# A minibinder against a Bacillota antibiotic biosynthesis monooxygenase

The starting design is an 81-residue minibinder that lays its second and third helices across a largely acidic, loop-rich face of an antibiotic biosynthesis monooxygenase from Bacillota. The structures are computer models, and every effect on binding is predicted from them rather than measured.

Target sequence: MIKVVAKAKLKPGIAVEDYLVQARELVAETRKEEGCITYALHQDINDPSVVTMLEEWVDEEALNRHGQAEHVKRIVPGLKELRESSEINIYKEVE

Starting binder: QPNFWPFLKPGMTMEEAAREVRAYVEWLYENIRDPEEFRAGKDGGFQQIARFIRARGGDDREFEALVAVLKAARAEFAARQ

Predicted complex (target, then binder):
């Protein structure tokens, strides 16, 4: 199982709801992907301008297919316009 | 209550779960002829495995073992089509 932490800092003056309006469709479509185990947007409890997608994928192939999905190509560019910065970290459980 | 493909139940051993994963895949190939009618991702095989492993306090090694059984069964039954 691959875990992804996709953290984003929103631009100054962006209301989180403006991000959520676009992100809700991305979440709904991504959860339909076969290899998607978990896909949920979270807000930092100490910084309301920080949002993080917490993701779980069956394997790297499923994550790579997600990166090429129609809903990703259609929706993600608009979300990127609202971000000041982002950081994506990809993990496997240490045994 | 999404119960149309419940193949894993709490309390199964890993050996029992592996047999049920294979039986689930066999059932799909015998009964679901159009892949678009199959709803992968929501209550599909991988999500059900993940829920089963979490419920038993299992680790990623056990998760990957059942995923491997599912993938191997899919390859086997696809080759029979």

In the middle of the interface, the binder's F46, F63 and V67 gather around target V58, with F63 also reaching target M1. Salt bridges surround this patch, joining binder R54, E64, K71 and R74 to target E56, K92, D59 and E34, respectively. Binder Q47 and D60 add hydrogen bonds to the target's backbone. Each mutant carries one substitution in the binder and is compared with the working design, the best sequence up to that point.

## The charged rim

With K to A at position 71, the predicted hold of the binder on the target loosens sharply. This helix 3 lysine pairs with target D59, and alanine has neither the reach nor the charge to do so. The mutant cannot be placed on the target with confidence, which suggests that the salt bridge helps to locate the helix. K71 stays.

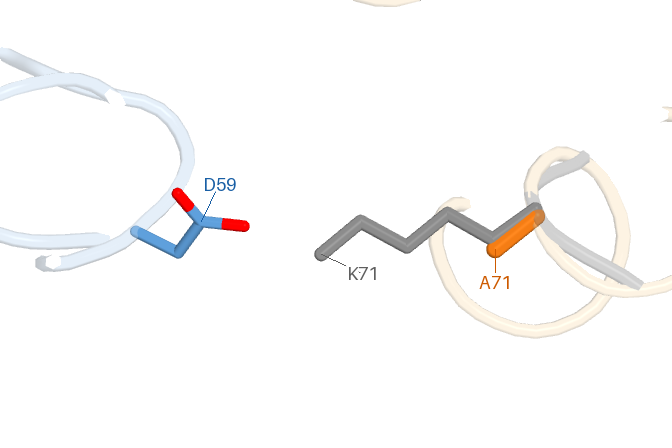
K to A at position 71 near target D59, with the mutant laid onto the earlier pose; the old side chain is gray, the new one orange and target residues blue. These views use one predicted model apiece and draw its polar contacts as dashes; the discussion ignores those that don't recur across predictions.

If A to R at position 40 were made, binding would probably be more or less untouched. The alanine, on helix 2, only grazes target K32 and E34, and the arginine finds no lasting partner. Its neighbour on the binder, R39, picks up a salt bridge to target E34, but there is no clear net benefit, and the working design keeps A40.

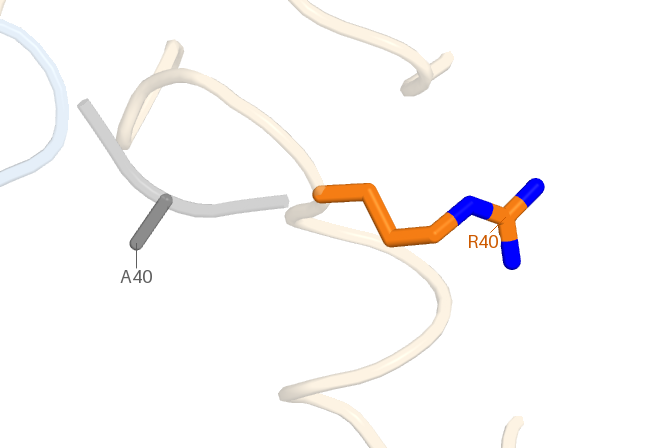
A to R at position 40, with the old binder laid onto the new pose and no target residue near enough to draw.

If D to R at position 43 is engineered into this binder, the target is expected to find it a tighter partner. The aspartate, one turn further along helix 2, makes no consistent contact. Arginine lies along target K32, E33 and E34 and donates a hydrogen bond to the K32 backbone, while binder K42 gains packing and a salt bridge with target E34. A long, positive side chain plausibly suits this acidic loop better than a short, negative one. R43 is carried forward.

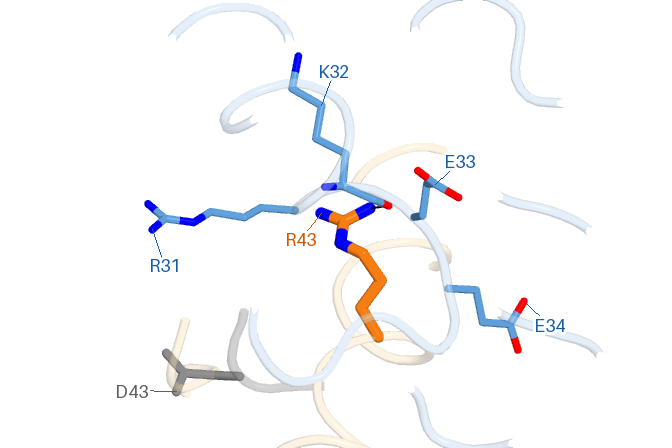
D to R at position 43 beside target R31, K32, E33 and E34, with the old binder laid onto the new pose.

The modelled grip of the mutant with E to D at position 64 neither tightens nor loosens appreciably. Shortening this helix 3 side chain by a methylene gives up the salt bridge to target K92 and leaves only a glancing contact with target M1. That ion pair apparently contributes little, so a salt bridge seen in a model need not be an important one. E64 is retained.

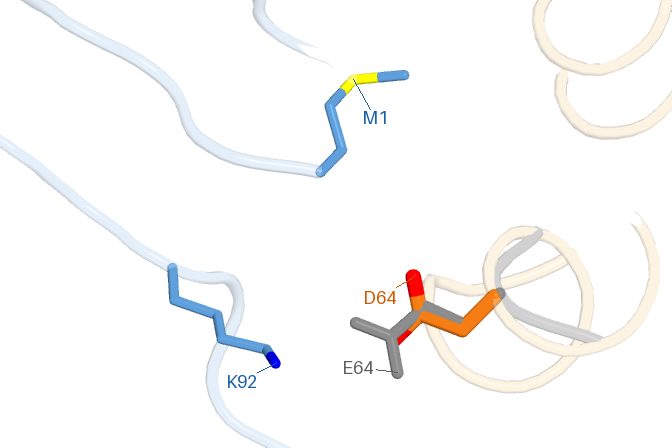
E to D at position 64, with target M1 and K92.

## Around target E56, V58 and D59

With R to N at position 54, the computed hold on the target becomes much looser. The arginine reaches from helix 2 to form a salt bridge with E56 on a target strand. Asparagine is shorter and neutral, and the mutant has no reliable bound arrangement. Loss of the charge pairing is the likely cause, and R54 remains.

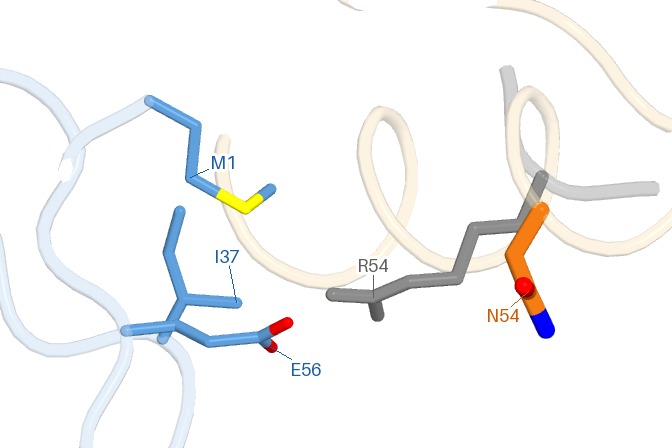
R to N at position 54, with target M1, I37 and E56.

If F to W at position 63 were made, binding would probably be severely compromised. The phenyl ring projects from helix 3 to rest against target M1 and V58, and with tryptophan there the model no longer settles on how the proteins meet. The indole may simply be too bulky for the space. The working design keeps F63.

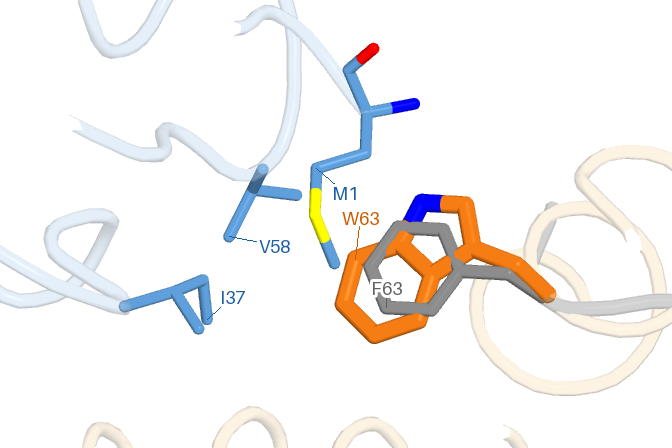
F to W at position 63, with target M1, I37 and V58.

If K to E at position 71 is introduced, the target is predicted to find the binder a far looser partner. The salt bridge to target D59 is lost, a carboxylate would now face another carboxylate, and no convincing complex emerges. Since neutral alanine also fares badly, repulsion need not be the main cause; what both mutants lack is the lysine's positive charge. K71 is kept.

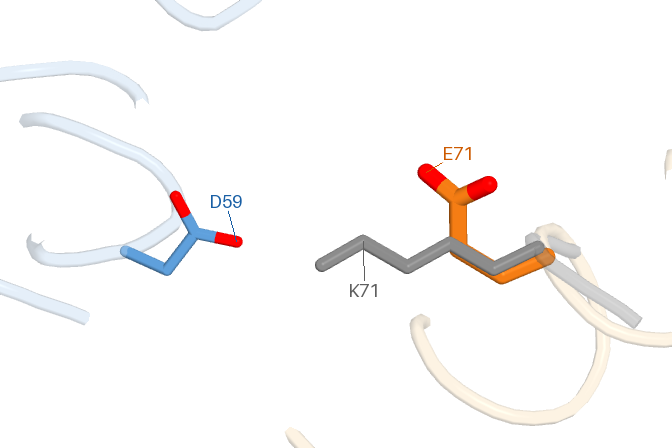
K to E at position 71, with target D59.

## The target's E34 loop and chain termini

The predicted grip of the mutant with K to I at position 42 tightens. On helix 2, the lysine both leans against target E34 and forms a salt bridge with it, whereas isoleucine keeps only the packing. Nearby, binder R43 shifts from target E33 toward R31, touching it and hydrogen bonding to its backbone, and binder Q47 gains contact with target I37. Binder F46 and D60 lose their packing against target G35 and M1, respectively. The branched, nonpolar side chain may seat the helix better, enough to outweigh the lost ion pair. I42 joins R43 in the working design.

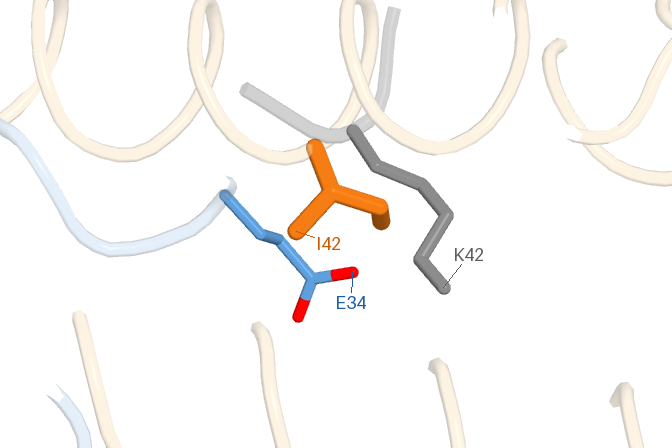
K to I at position 42, with target E34.

With D to Y at position 60, the binder's hold is expected to loosen greatly. At the start of helix 3, the aspartate engages both ends of the target chain. It hydrogen bonds to the backbone of target M1, forms a salt bridge with target K92 in this working design, and lies against target E93, to which its own backbone also hydrogen bonds. The tyrosine mutant has no well-defined placement, presumably because a large neutral ring cannot stand in for a compact carboxylate. D60 stays.

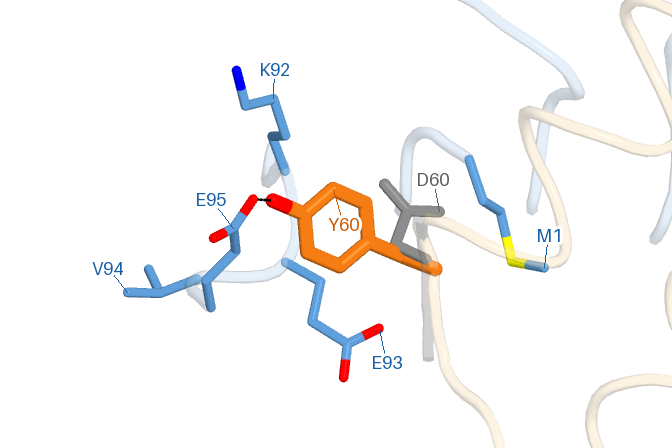
D to Y at position 60, with target M1, K92, E93, V94 and E95.

## The hydrophobic centre

If F to L at position 63 were made, binding would probably suffer badly. Leucine is still hydrophobic, but it is smaller and lacks the flat face that phenylalanine offers to target M1 and V58. The mutant's position on the target becomes uncertain, suggesting that this site needs a particular shape as well as a nonpolar surface. The substitution is dropped.

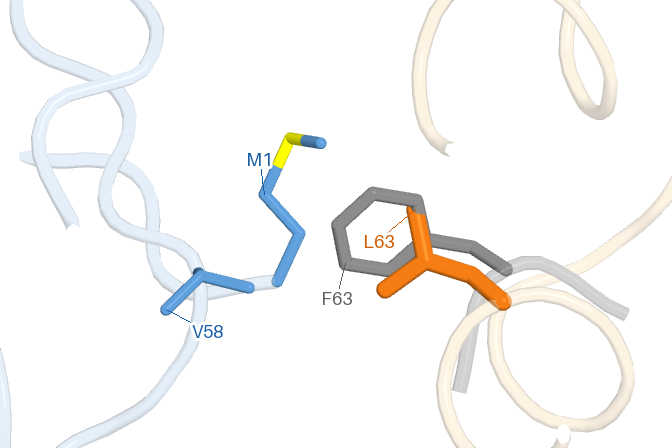
F to L at position 63, with target M1 and V58.

If F to P at position 63 is built in, the binder is predicted to become a much looser partner. Proline removes the ring that spans target M1 and V58, and no trustworthy bound structure results. Having no amide hydrogen, it could also disturb helix 3, although loss of the ring may be explanation enough. F63 remains.

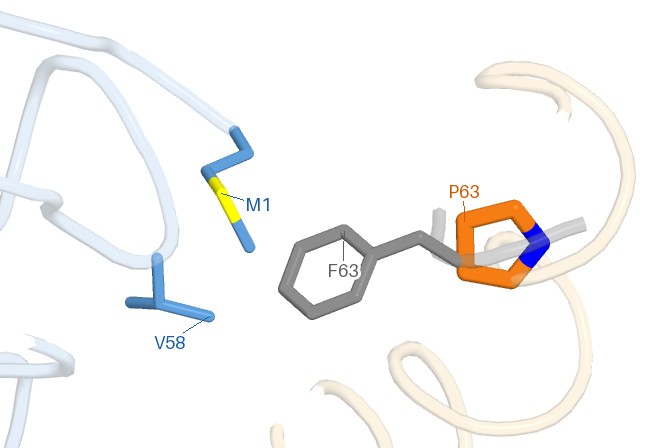
F to P at position 63 near target M1 and V58, with the mutant laid onto the earlier pose.

## Helix 2 along target R31 to I37

The computed grip of the mutant with R to M at position 43 loosens markedly. Methionine still runs along the target, touching K32, E33 and E34, but it cannot reproduce the arginine's hydrogen bonds to the backbone of target R31 and K32. Those residues end a helix, where free carbonyls and the helix dipole welcome a positive donor. Neither methionine nor the original aspartate supplies one, which would explain why arginine outperforms both. R43 is retained.

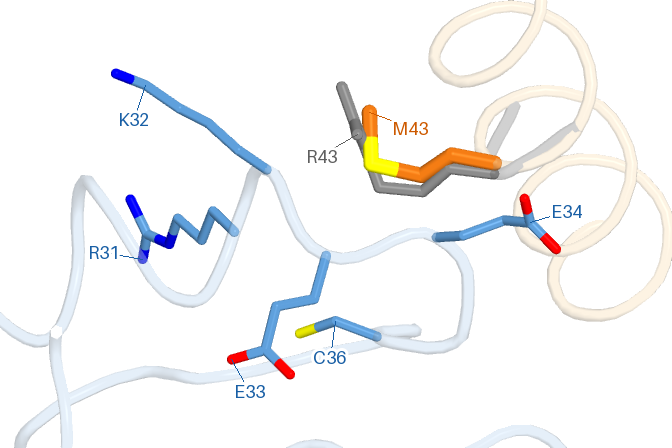
R to M at position 43, with target R31, K32, E33, E34 and C36.

With Q to Y at position 47, the modelled hold weakens greatly. Glutamine hydrogen bonds to the backbone of target C36 and sits against target I37. Tyrosine loses the hydrogen bond and, for all its extra surface, only brushes that isoleucine. A slim, flexible amide seems able to reach the backbone where a rigid ring cannot, and Q47 stays.

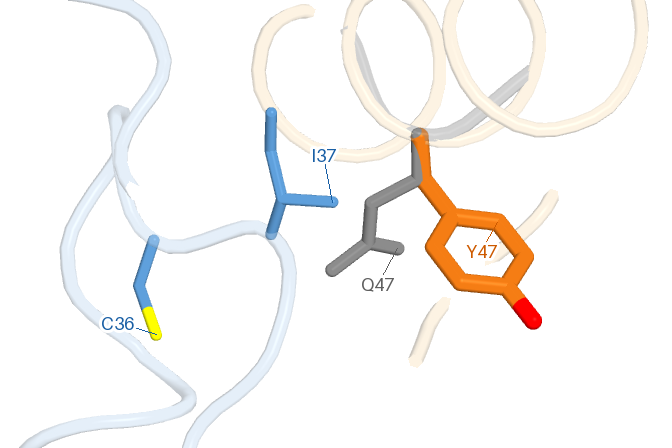
Q to Y at position 47, with target C36 and I37.

If A to G at position 50 were made, binding would probably be heavily compromised. The alanine has only marginal contact with target M1 and I37, yet the glycine mutant cannot be positioned reliably. The contacts do not explain so large an effect, though glycine's flexibility may destabilize helix 2. A50 is kept.

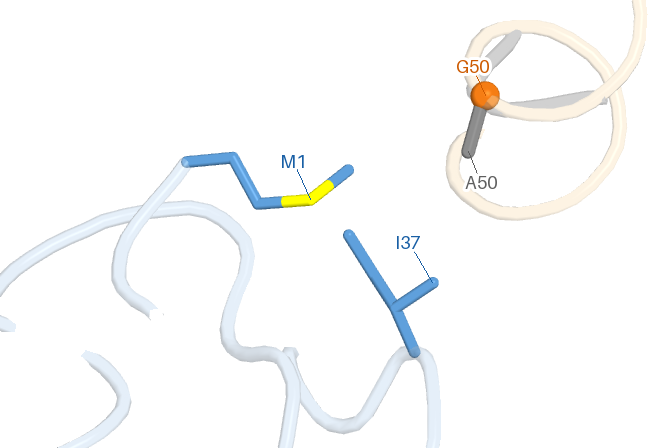
A to G at position 50, with target M1 and I37.

## The target's tail and the adjoining M1 patch

If D to R at position 59 is engineered into the binder, the target is expected to find it a tighter partner. This binder residue lies in the loop before helix 3, where the aspartate scarcely reaches target E93. Arginine lies against that glutamate, forms a salt bridge with it and hydrogen bonds to the backbone of target V94. Binder D60 also regains its packing with target M1. Matching the charge of the acidic tail seems to outweigh a new close approach between binder R54 and target K3, both positive. R59 is carried forward.

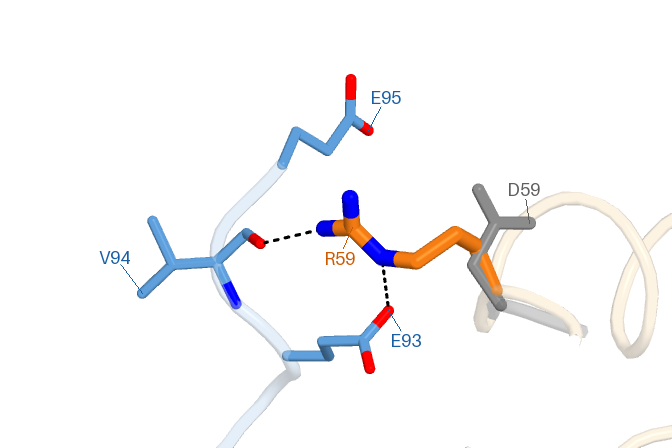
D to R at binder position 59, with target E93, V94 and E95.

The predicted grip of the mutant with F to M at position 63 loosens sharply. Methionine keeps the contact with target M1 but loses target V58. Among other shifts, binder R43 lets go of target R31, and binder D60 comes close to the like charge of target E93. New contacts from binder A50 to target I37 and from binder E64 to the target M1 backbone evidently do not compensate. A flexible chain appears to fill this site less well than the ring, and F63 stays.

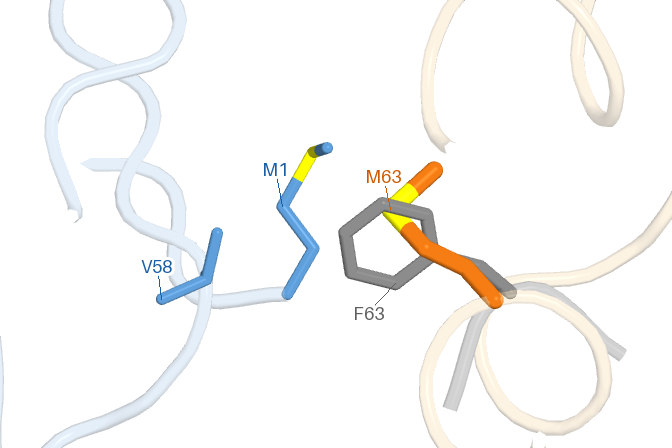
F to M at position 63, with target M1 and V58.

With F to A at position 63, the computed hold is again far looser. Alanine likewise touches target M1 but not V58. Binder D60 trades its hydrogen bond to the target M1 backbone for a salt bridge with target K3, and sits near the negative charges of target E56 and E93. Taken together, the substitutions at position 63 suggest that phenylalanine has the size and shape to span the patch without crowding it. The working design is unchanged.

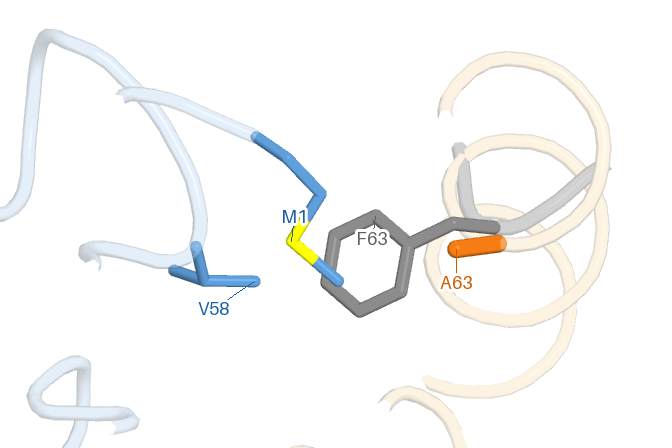
F to A at position 63, with target M1 and V58.

## The interface as a whole

The best design combines D to R at position 43, K to I at position 42 and D to R at position 59, and is predicted to bind far better than the starting design.

Final binder: QPNFWPFLKPGMTMEEAAREVRAYVEWLYENIRDPEEFRAGIRGGFQQIARFIRARGGRDREFEALVAVLKAARAEFAARQ

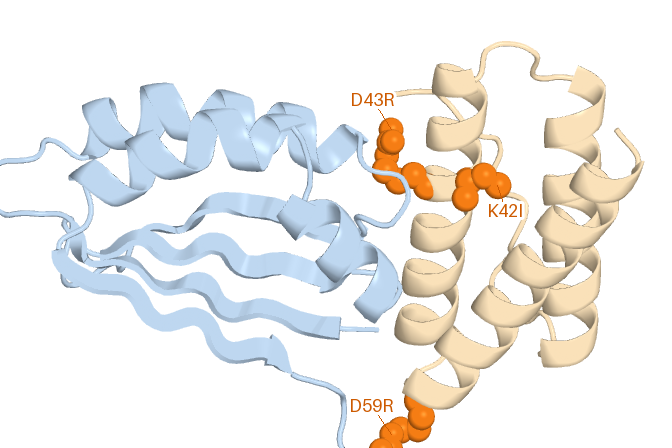
The final complex, with the target pale blue, the binder pale orange and the side chains that differ from the start shown as orange spheres.

The predictions favor a binder with a closely fitted nonpolar centre. Phenylalanine at position 63 spans target M1 and V58, and tryptophan, leucine, proline, methionine and alanine all do much worse. Binder F46 and V67 complete the patch in the model, though neither is varied here.

Around that centre, they favor positive side chains that reach specific acidic partners: binder R54 to target E56, binder R59 to target E93 and binder K71 to target D59. Binder R74 pairs similarly with target E34 but is untested. They also favor hydrogen bonds to the target's backbone, from arginine at position 43, glutamine at 47 and aspartate at 60. Charge alone is not enough, since arginine at position 40 adds nothing clear and isoleucine outperforms lysine at 42.

The things to avoid, by these predictions, are acidic residues at binder positions 43, 59 and 71, tyrosine or methionine in place of the side chains that hydrogen bond to the backbone, glycine at position 50, and loss of the phenyl ring at position 63.